Researcher: The target is hemerythrin from Pseudomonadota, and the binder is a nanobody, with each chain numbered sequentially.

Target: MAFFNWTNDLASSNPQIDSDHKHLIDLLNQLHDAMSSGKGNAVLGNILDELIKYTATHFKREETLMQQIGYVDYVSHKAEHDKFVGEALALQNRFKTGAAMLTVSVFNFLSNWLRDHIKSRDVKLGQALLAKK

Starting design: QVQLQESGGGLVQPGGSLRLSCAASGSTISNYDMGWYRQVPGKERELVATILNNGRTMFADSARGRFTISRGNAKNTVYLQMNNLKPEDTAVYYCWSDDPGEPLGETWGQGTQVTVSS

Predicted complex (target, then binder):
Amino acid sequence: MAFFNWTNDLASSNPQIDSDHKHLIDLLNQLHDAMSSGKGNAVLGNILDELIKYTATHFKREETLMQQIGYVDYVSHKAEHDKFVGEALALQNRFKTGAAMLTVSVFNFLSNWLRDHIKSRDVKLGQALLAKK
Amino acid sequence: QVQLQESGGGLVQPGGSLRLSCAASGSTISNYDMGWYRQVPGKERELVATILNNGRTMFADSARGRFTISRGNAKNTVYLQMNNLKPEDTAVYYCWSDDPGEPLGETWGQGTQVTVSS
């Protein structure tokens, strides 16, 4: 049983968005499992790097879709994306420079943010995309 | 500023038990992640157990089934109950908390030695 489980209230009605979210959840569970099995900072850092890279790619995909349909909440939704990416990159830099340890608070921050963002923003985006079909 | 003070470390025989306490002062931290990491000389600090702000717990594989973590009803205190201790559990144990004054910041105690030997 994974620590962060997919639940039906995360479904966006858009298969590509849901697939991206499931991949992000898998990466979060990989981070959790590496911490639990005592992997060192190099392994944890690699998983974090992959998570941040995939998140940025996923956000660009959503932003492109929002622009294509003239999404009414584009500005505010993108602002949440930009804030998260900035915070994640700052964390990554602090970890790479040795200014911070990669602790479970990082996992808790990332997982809570993803769950809240999907529920409050991405589900609505998925419905808007469906309506434009 | 949150300050963390560990207690309860010491020398114990294999198969024995210890209870570590981490008292927080300077701020109420009931909504913060708290926990324990340990360090063997020459190795990186590693997870032992944490209790997240939503009550979920995380355990290292080596601790699962032998250790439990809880928040005390006296508030601002986290306990690590360690049972069936093994020589491999010998380490400095550090209490840890996220830092309420900085996003993704963290606060560490000074550590308490646990030694498991006959």

How does it sit?

Modeller: All structures and outcomes here are model predictions, not experimental results. The nanobody lies against a mostly helical surface. Its framework residues Tyr37, Arg45 and Trp108 gather around target Met101, while its Glu44 and Asp61 hydrogen-bond to target Asn41 and Ser36.

In CDR1, Asp33 hydrogen-bonds to target Asn108. In CDR2, Thr50 and Met58 meet target Val104, and Leu52 and Arg56 meet target Phe3. In CDR3, Trp96 covers target Thr103, Val104 and Ser105, Leu104 touches target Leu91 and Phe109, and Glu106 hydrogen-bonds to target Thr103.

Researcher: That is our baseline. What does the replacement R56K do?

Modeller: Predicted affinity decreases sharply. Binder Arg56 rests against target Phe3 and hydrogen-bonds to its backbone, though it is also near the like charge of target Arg115. With lysine, the nanobody has no reliable placement. Lysine keeps the charge, so arginine's flat, hydrogen-bonding guanidinium group may be what matters.

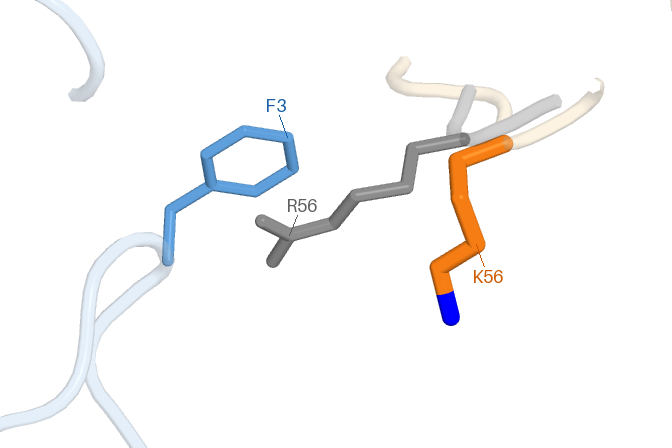
R56K overlaid on the baseline pose near target Phe3, with the old side chain gray, the new one orange and target residues blue. The close-ups each come from a single predicted structure, whose polar contacts are dashed; the text goes by what most predictions agree on, which may be fewer bonds.

Researcher: And L104F, in CDR3?

Modeller: It is predicted to improve binding. Phenylalanine keeps leucine's contacts with target Leu91 and Phe109 and also reaches target Glu87, Val106 and Leu110. The broader ring probably covers this largely hydrophobic patch more fully. L104F enters the baseline.

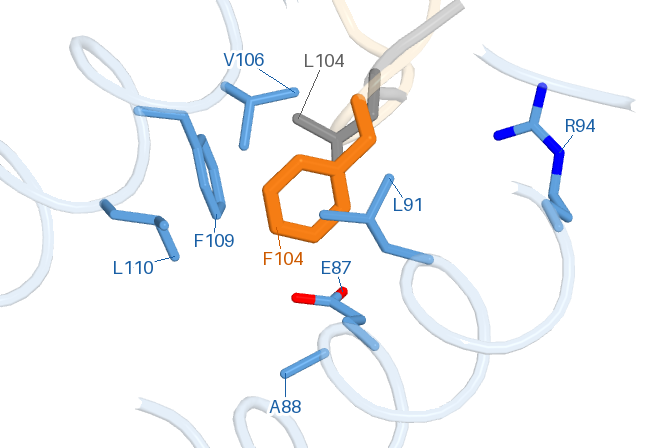
L104F among target Glu87, Leu91, Val106, Phe109 and Leu110.

Researcher: How does F104I/E106I compare with that?

Modeller: The pair is predicted to be strongly deleterious, and the binding mode becomes uncertain. Isoleucine may lack the reach of the binder's Phe104 ring. Binder Glu106 only grazes target Met101 and Thr103 in this baseline, but replacing it removes a charge, so either change could contribute.

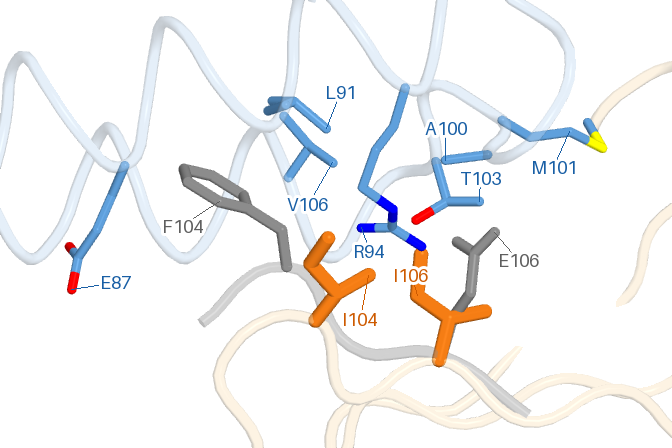
F104I/E106I overlaid on the baseline pose near target Leu91, Met101, Thr103 and Val106.

Researcher: What about T50L, in CDR2?

Modeller: It is expected to hurt badly. Binder Thr50 sits against target Val104, and with leucine no convincing complex emerges. A hydrophobic neighbour might seem to invite leucine, but this site may need threonine's small size, its hydroxyl, or both.

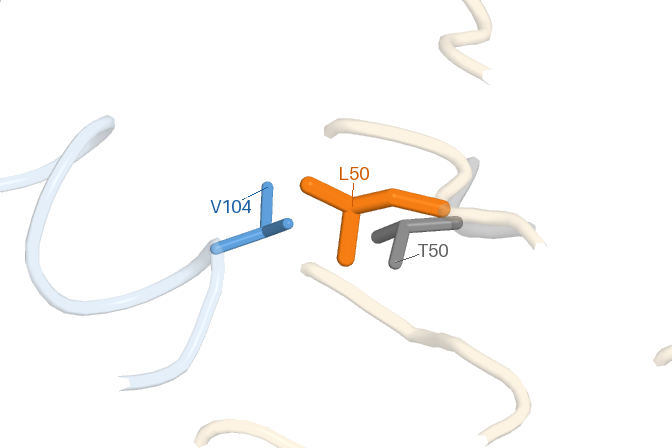
T50L overlaid on the baseline pose beside target Val104.

Researcher: Suppose we combine R56G/M58I/F104L.

Modeller: Predicted affinity falls steeply, with no dependable pose. Glycine removes the binder side chain lying against target Phe3. Isoleucine shortens binder Met58, which spans target Phe3, His32 and Val104, and leucine undoes the gain from the CDR3 ring. Their shares of the loss cannot be separated.

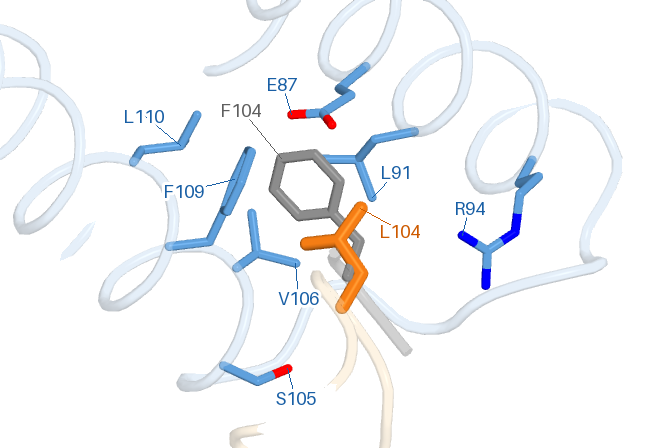
F104L near target Leu91, Val106, Phe109 and Leu110.

Researcher: What comes of M58L/W96D/E106K?

Modeller: This set is predicted to be very harmful, leaving the placement unresolved. It branches the binder's flexible Met58, reverses the charge at its position 106, and swaps the broad Trp96 ring over target Thr103, Val104 and Ser105 for a small carboxylate. Burying that charge could be costly, but the trial does not isolate it.

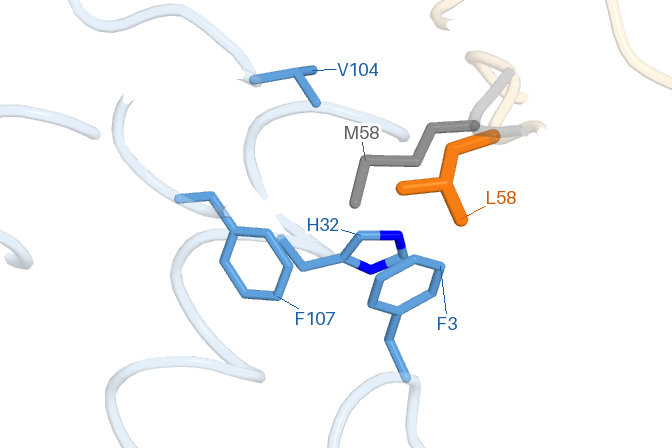
M58L overlaid on the baseline pose near target Phe3, His32, Val104 and Phe107.

Researcher: And M58W alone?

Modeller: It is predicted to impair binding severely. Binder Met58 fits among target Phe3, His32 and Val104, whereas the tryptophan variant finds no settled position. A slender, flexible chain can probably adapt to that space in a way a rigid double ring cannot.

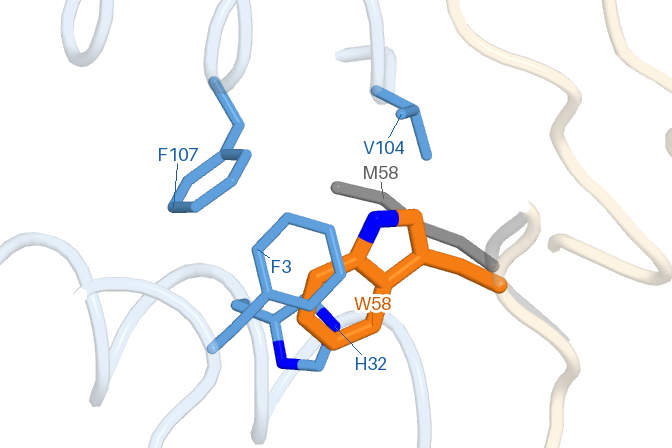
M58W overlaid on the baseline pose near target Phe3, His32, Val104 and Phe107.

Researcher: How does N53Y/F104V/E106D fare?

Modeller: Predicted affinity drops a long way, and the docking is uncertain. Binder Asn53 has no lasting target contact, and aspartate preserves the charge of binder Glu106. Shrinking binder Phe104 to valine could uncover the patch around target Leu91, although the other replacements may also matter.

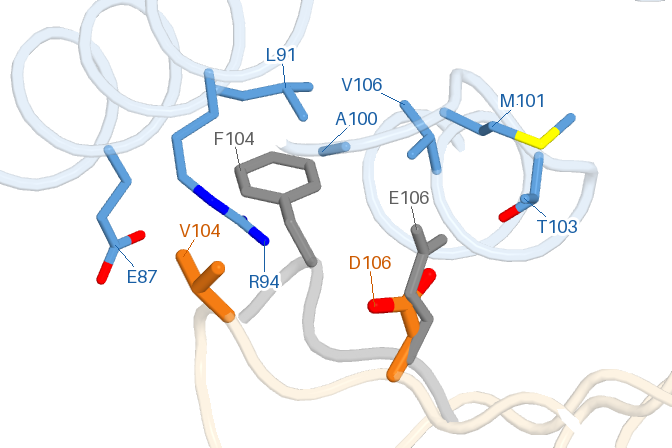
F104V/E106D overlaid on the baseline pose near target Leu91, Met101, Thr103 and Val106.

Researcher: What happens with T50Q/F104Y/E106Y?

Modeller: Together they are expected to hurt greatly, and no trustworthy pose remains. Glutamine lengthens the binder side chain facing target Val104. The tyrosines add a hydroxyl to the ring at the hydrophobic patch and bulk near target Met101. Crowding or a buried polar group is plausible, without pointing to any one replacement.

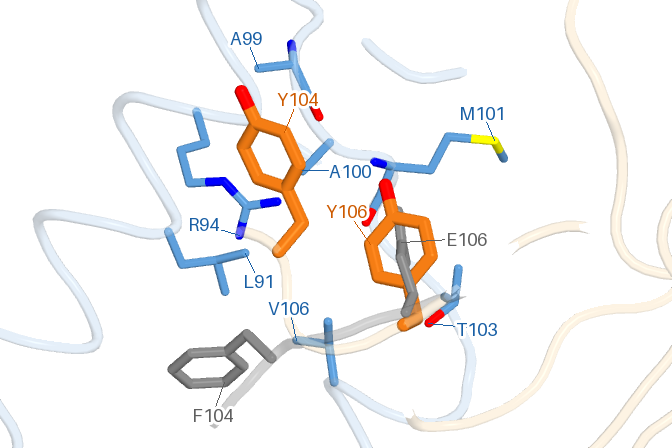
F104Y/E106Y overlaid on the baseline pose near target Leu91, Arg94, Met101 and Thr103.

Researcher: What about D98Y, in CDR3?

Modeller: It is predicted to be highly deleterious. Binder Asp98 only brushes target Ser105, yet tyrosine leaves the complex poorly defined. So light a contact hardly explains the loss; perhaps the large ring crowds the interface or reshapes the loop.

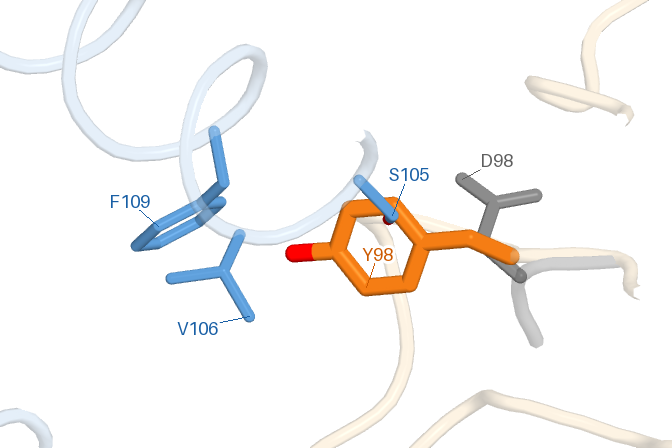
D98Y overlaid on the baseline pose near target Ser105, Val106 and Phe109.

Researcher: And D33Y/T50N?

Modeller: Predicted affinity decreases markedly, with no clear binding mode. The binder gives up the Asp33 side chain that hydrogen-bonds to target Asn108, and puts a polar amide against target Val104. The earlier T50L result makes position 50 a suspect, but this pair cannot settle it.

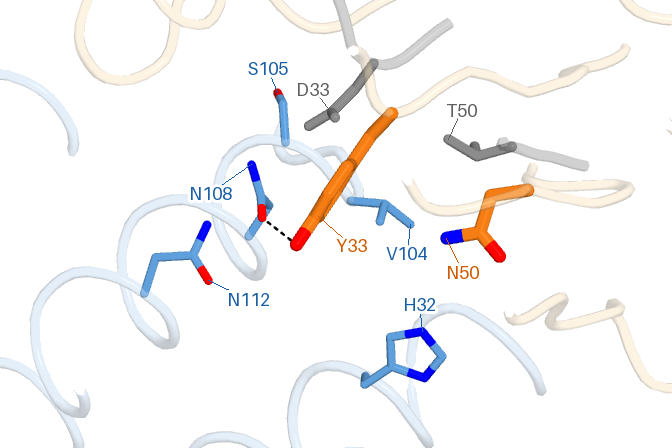
D33Y/T50N near target Val104, Ser105, Asn108 and Asn112.

Researcher: What does L52I/R56V do?

Modeller: It is predicted to impair binding heavily, and the placement is again doubtful. In the baseline, binder Leu52 touches target Asn108, and binder Arg56 engages target Phe3. Valine can supply neither arginine's reach nor its side-chain hydrogen bonding, though the altered branching at position 52 could contribute too.

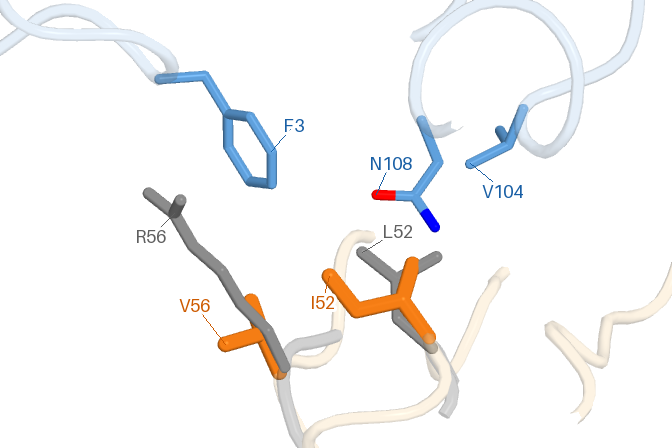
L52I/R56V overlaid on the baseline pose near target Phe3, Val104 and Asn108.

Researcher: How about D33Y/G105D/E106D?

Modeller: Predicted affinity increases greatly, and this becomes the baseline. Binder Tyr33 trades the hydrogen bond to target Asn108 for packing against that residue and target Ser105. Binder Gly105 had no steady contact, but aspartate there forms a salt bridge with target Arg94. Binder Asp106, like the glutamate, only skims target Met101 and Thr103.

Nearby, binder Asp98 gains a hydrogen bond to target Ser105. Binder Phe104 also reaches that serine while leaving target Glu87 and Leu110, and binder Trp96 loses target Val104. The new packing and charge pairing are plausible causes, but the credit belongs to the set. D33Y and E106D each appeared in a losing combination, so a group's outcome need not apply to every member.

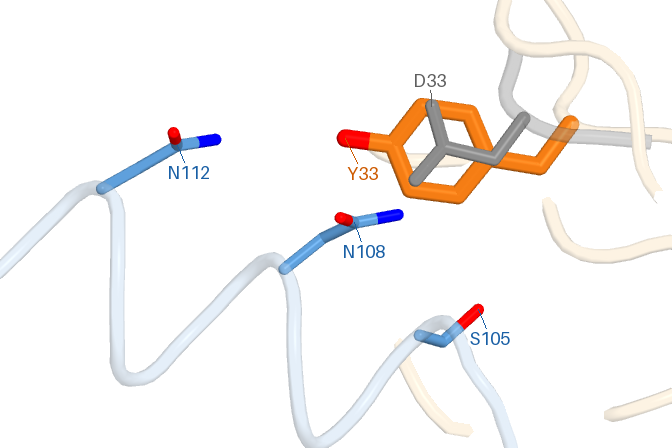
D33Y beside target Ser105, Asn108 and Asn112.

Researcher: From there, what does T50V do?

Modeller: It is predicted to be harmful. Valine still touches target Val104, while binder Phe104 loses its contact with target Ser105. Since valine has nearly threonine's shape, the hydroxyl appears useful, although the contacts reveal no target partner for it. Thr50 stays.

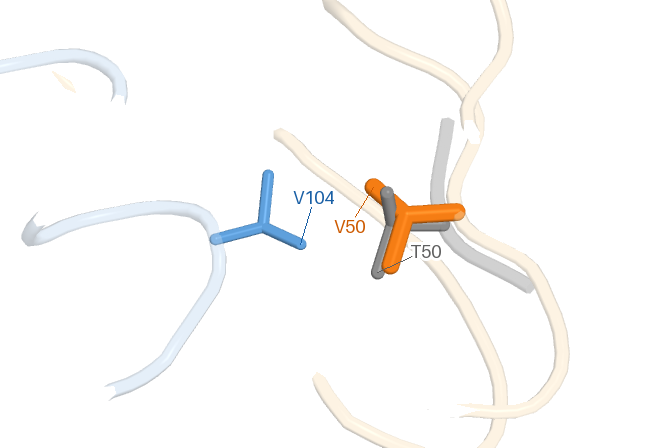
T50V beside target Val104.

Researcher: And D98A/G101R?

Modeller: The pair is predicted to be beneficial, and both join the baseline. Alanine gives up binder Asp98's hydrogen bond to target Ser105 and now hardly meets it. Binder Arg101, like the glycine, makes no persistent target contact.

The gains lie elsewhere. Binder Pro103 settles against target Ser105 and bonds to it through the backbone, as binder Phe104 leaves that serine. Binder Trp96 also regains target Val104. This suggests that CDR3 seats itself better, though either replacement could be responsible.

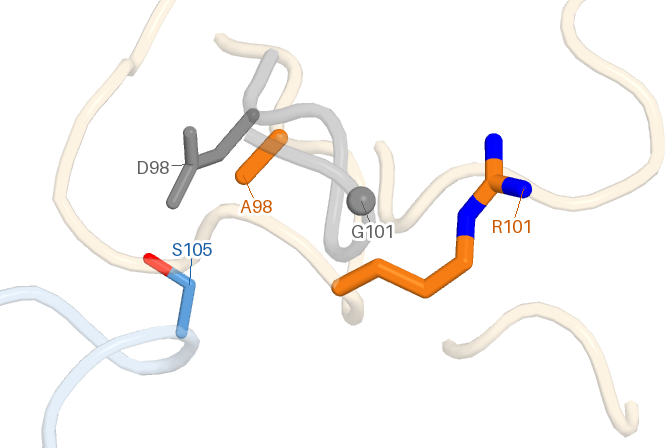
D98A/G101R with target Ser105.

Researcher: What does M58L do by itself?

Modeller: Predicted affinity decreases substantially. In this baseline, binder Met58 touches target His32 and Val104. Leucine keeps the valine but exchanges the histidine for target Phe3. Along with M58W, this suggests that methionine's long, unbranched shape matters more than hydrophobicity alone.

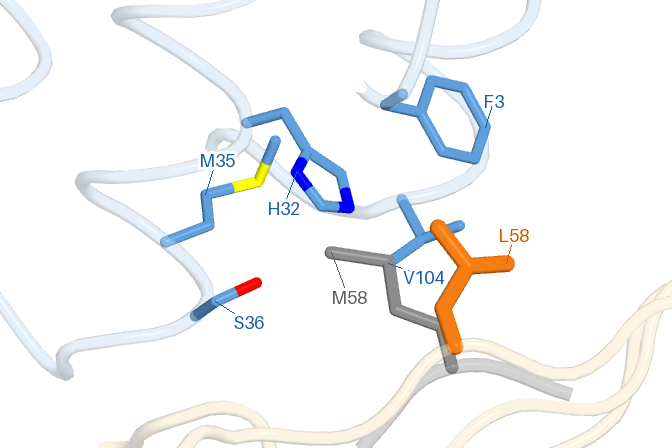
M58L among target Phe3, His32, Met35, Ser36 and Val104.

Researcher: What about T50I/P103A/F104L?

Modeller: The combination is expected to hurt considerably, and it yields no reliable pose. Isoleucine removes the binder's Thr50 hydroxyl and adds bulk beside target Val104. Alanine loses the Pro103 ring that lies against target Ser105 and Phe109, possibly loosening the loop. Leucine shrinks the binder's cover over target Leu91, Val106 and Phe109. Any of these could contribute.

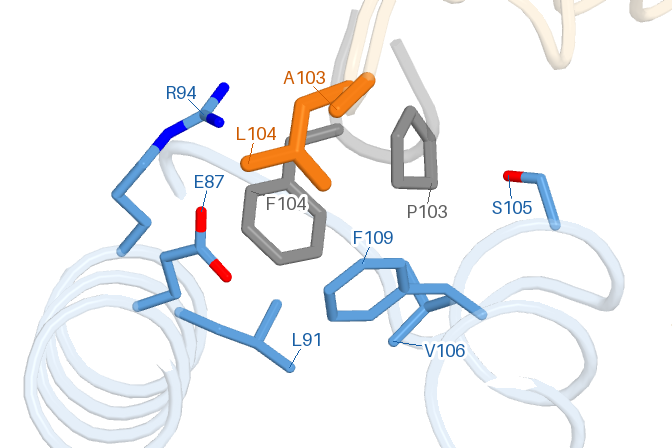
F104L/P103A overlaid on the baseline pose near target Leu91, Arg94, Ser105 and Phe109.

Researcher: Which design comes out best overall?

Modeller: The one carrying D33Y/D98A/G101R/L104F/G105D/E106D. Its predicted affinity is far above that of the start, and its interface is modelled with confidence.

Final design: QVQLQESGGGLVQPGGSLRLSCAASGSTISNYYMGWYRQVPGKERELVATILNNGRTMFADSARGRFTISRGNAKNTVYLQMNNLKPEDTAVYYCWSADPREPFDDTWGQGTQVTVSS

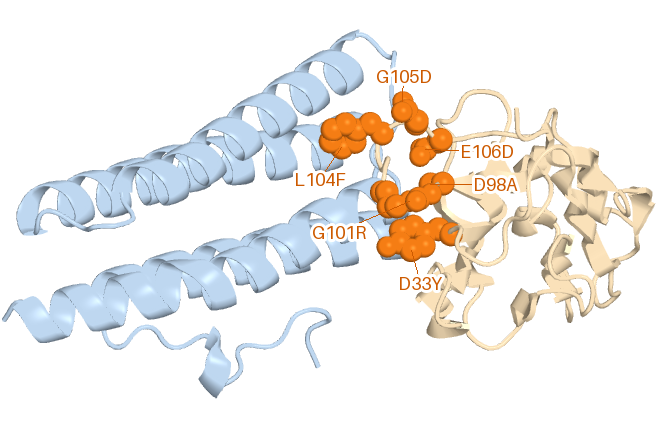
The final complex, with the target pale blue, the binder pale orange and side chains that differ from the start as orange spheres.

Researcher: So what does this target want from a binder?

Modeller: The predictions favor close cover of target Met101 through Phe109, extending to Leu91. Binder Tyr37, Arg45, Trp96 and Trp108 enclose the Met101 end, while binder Glu44 and Asp61 add hydrogen bonds to target Asn41 and Ser36. Most of those positions go untested.

In CDR3, they favor phenylalanine at 104 against the hydrophobic patch, with Pro103 beside it. Tyr33 in CDR1, with aspartates at binder 105 and 106, is favored as a group. In the final design, Asp106 hydrogen-bonds to target Thr103 and Ser105, while Asp105's salt bridge is not among the main contacts. Alanine at binder 98 is favored together with Arg101.

In CDR2, they favor small, hydroxyl-bearing Thr50 against target Val104, Arg56 against target Phe3, and flexible Met58 reaching target His32. They argue against bulky rings at binder 58 or 98, against smaller aliphatic side chains at binder 104, and against even conservative swaps at binder 50, 56 and 58.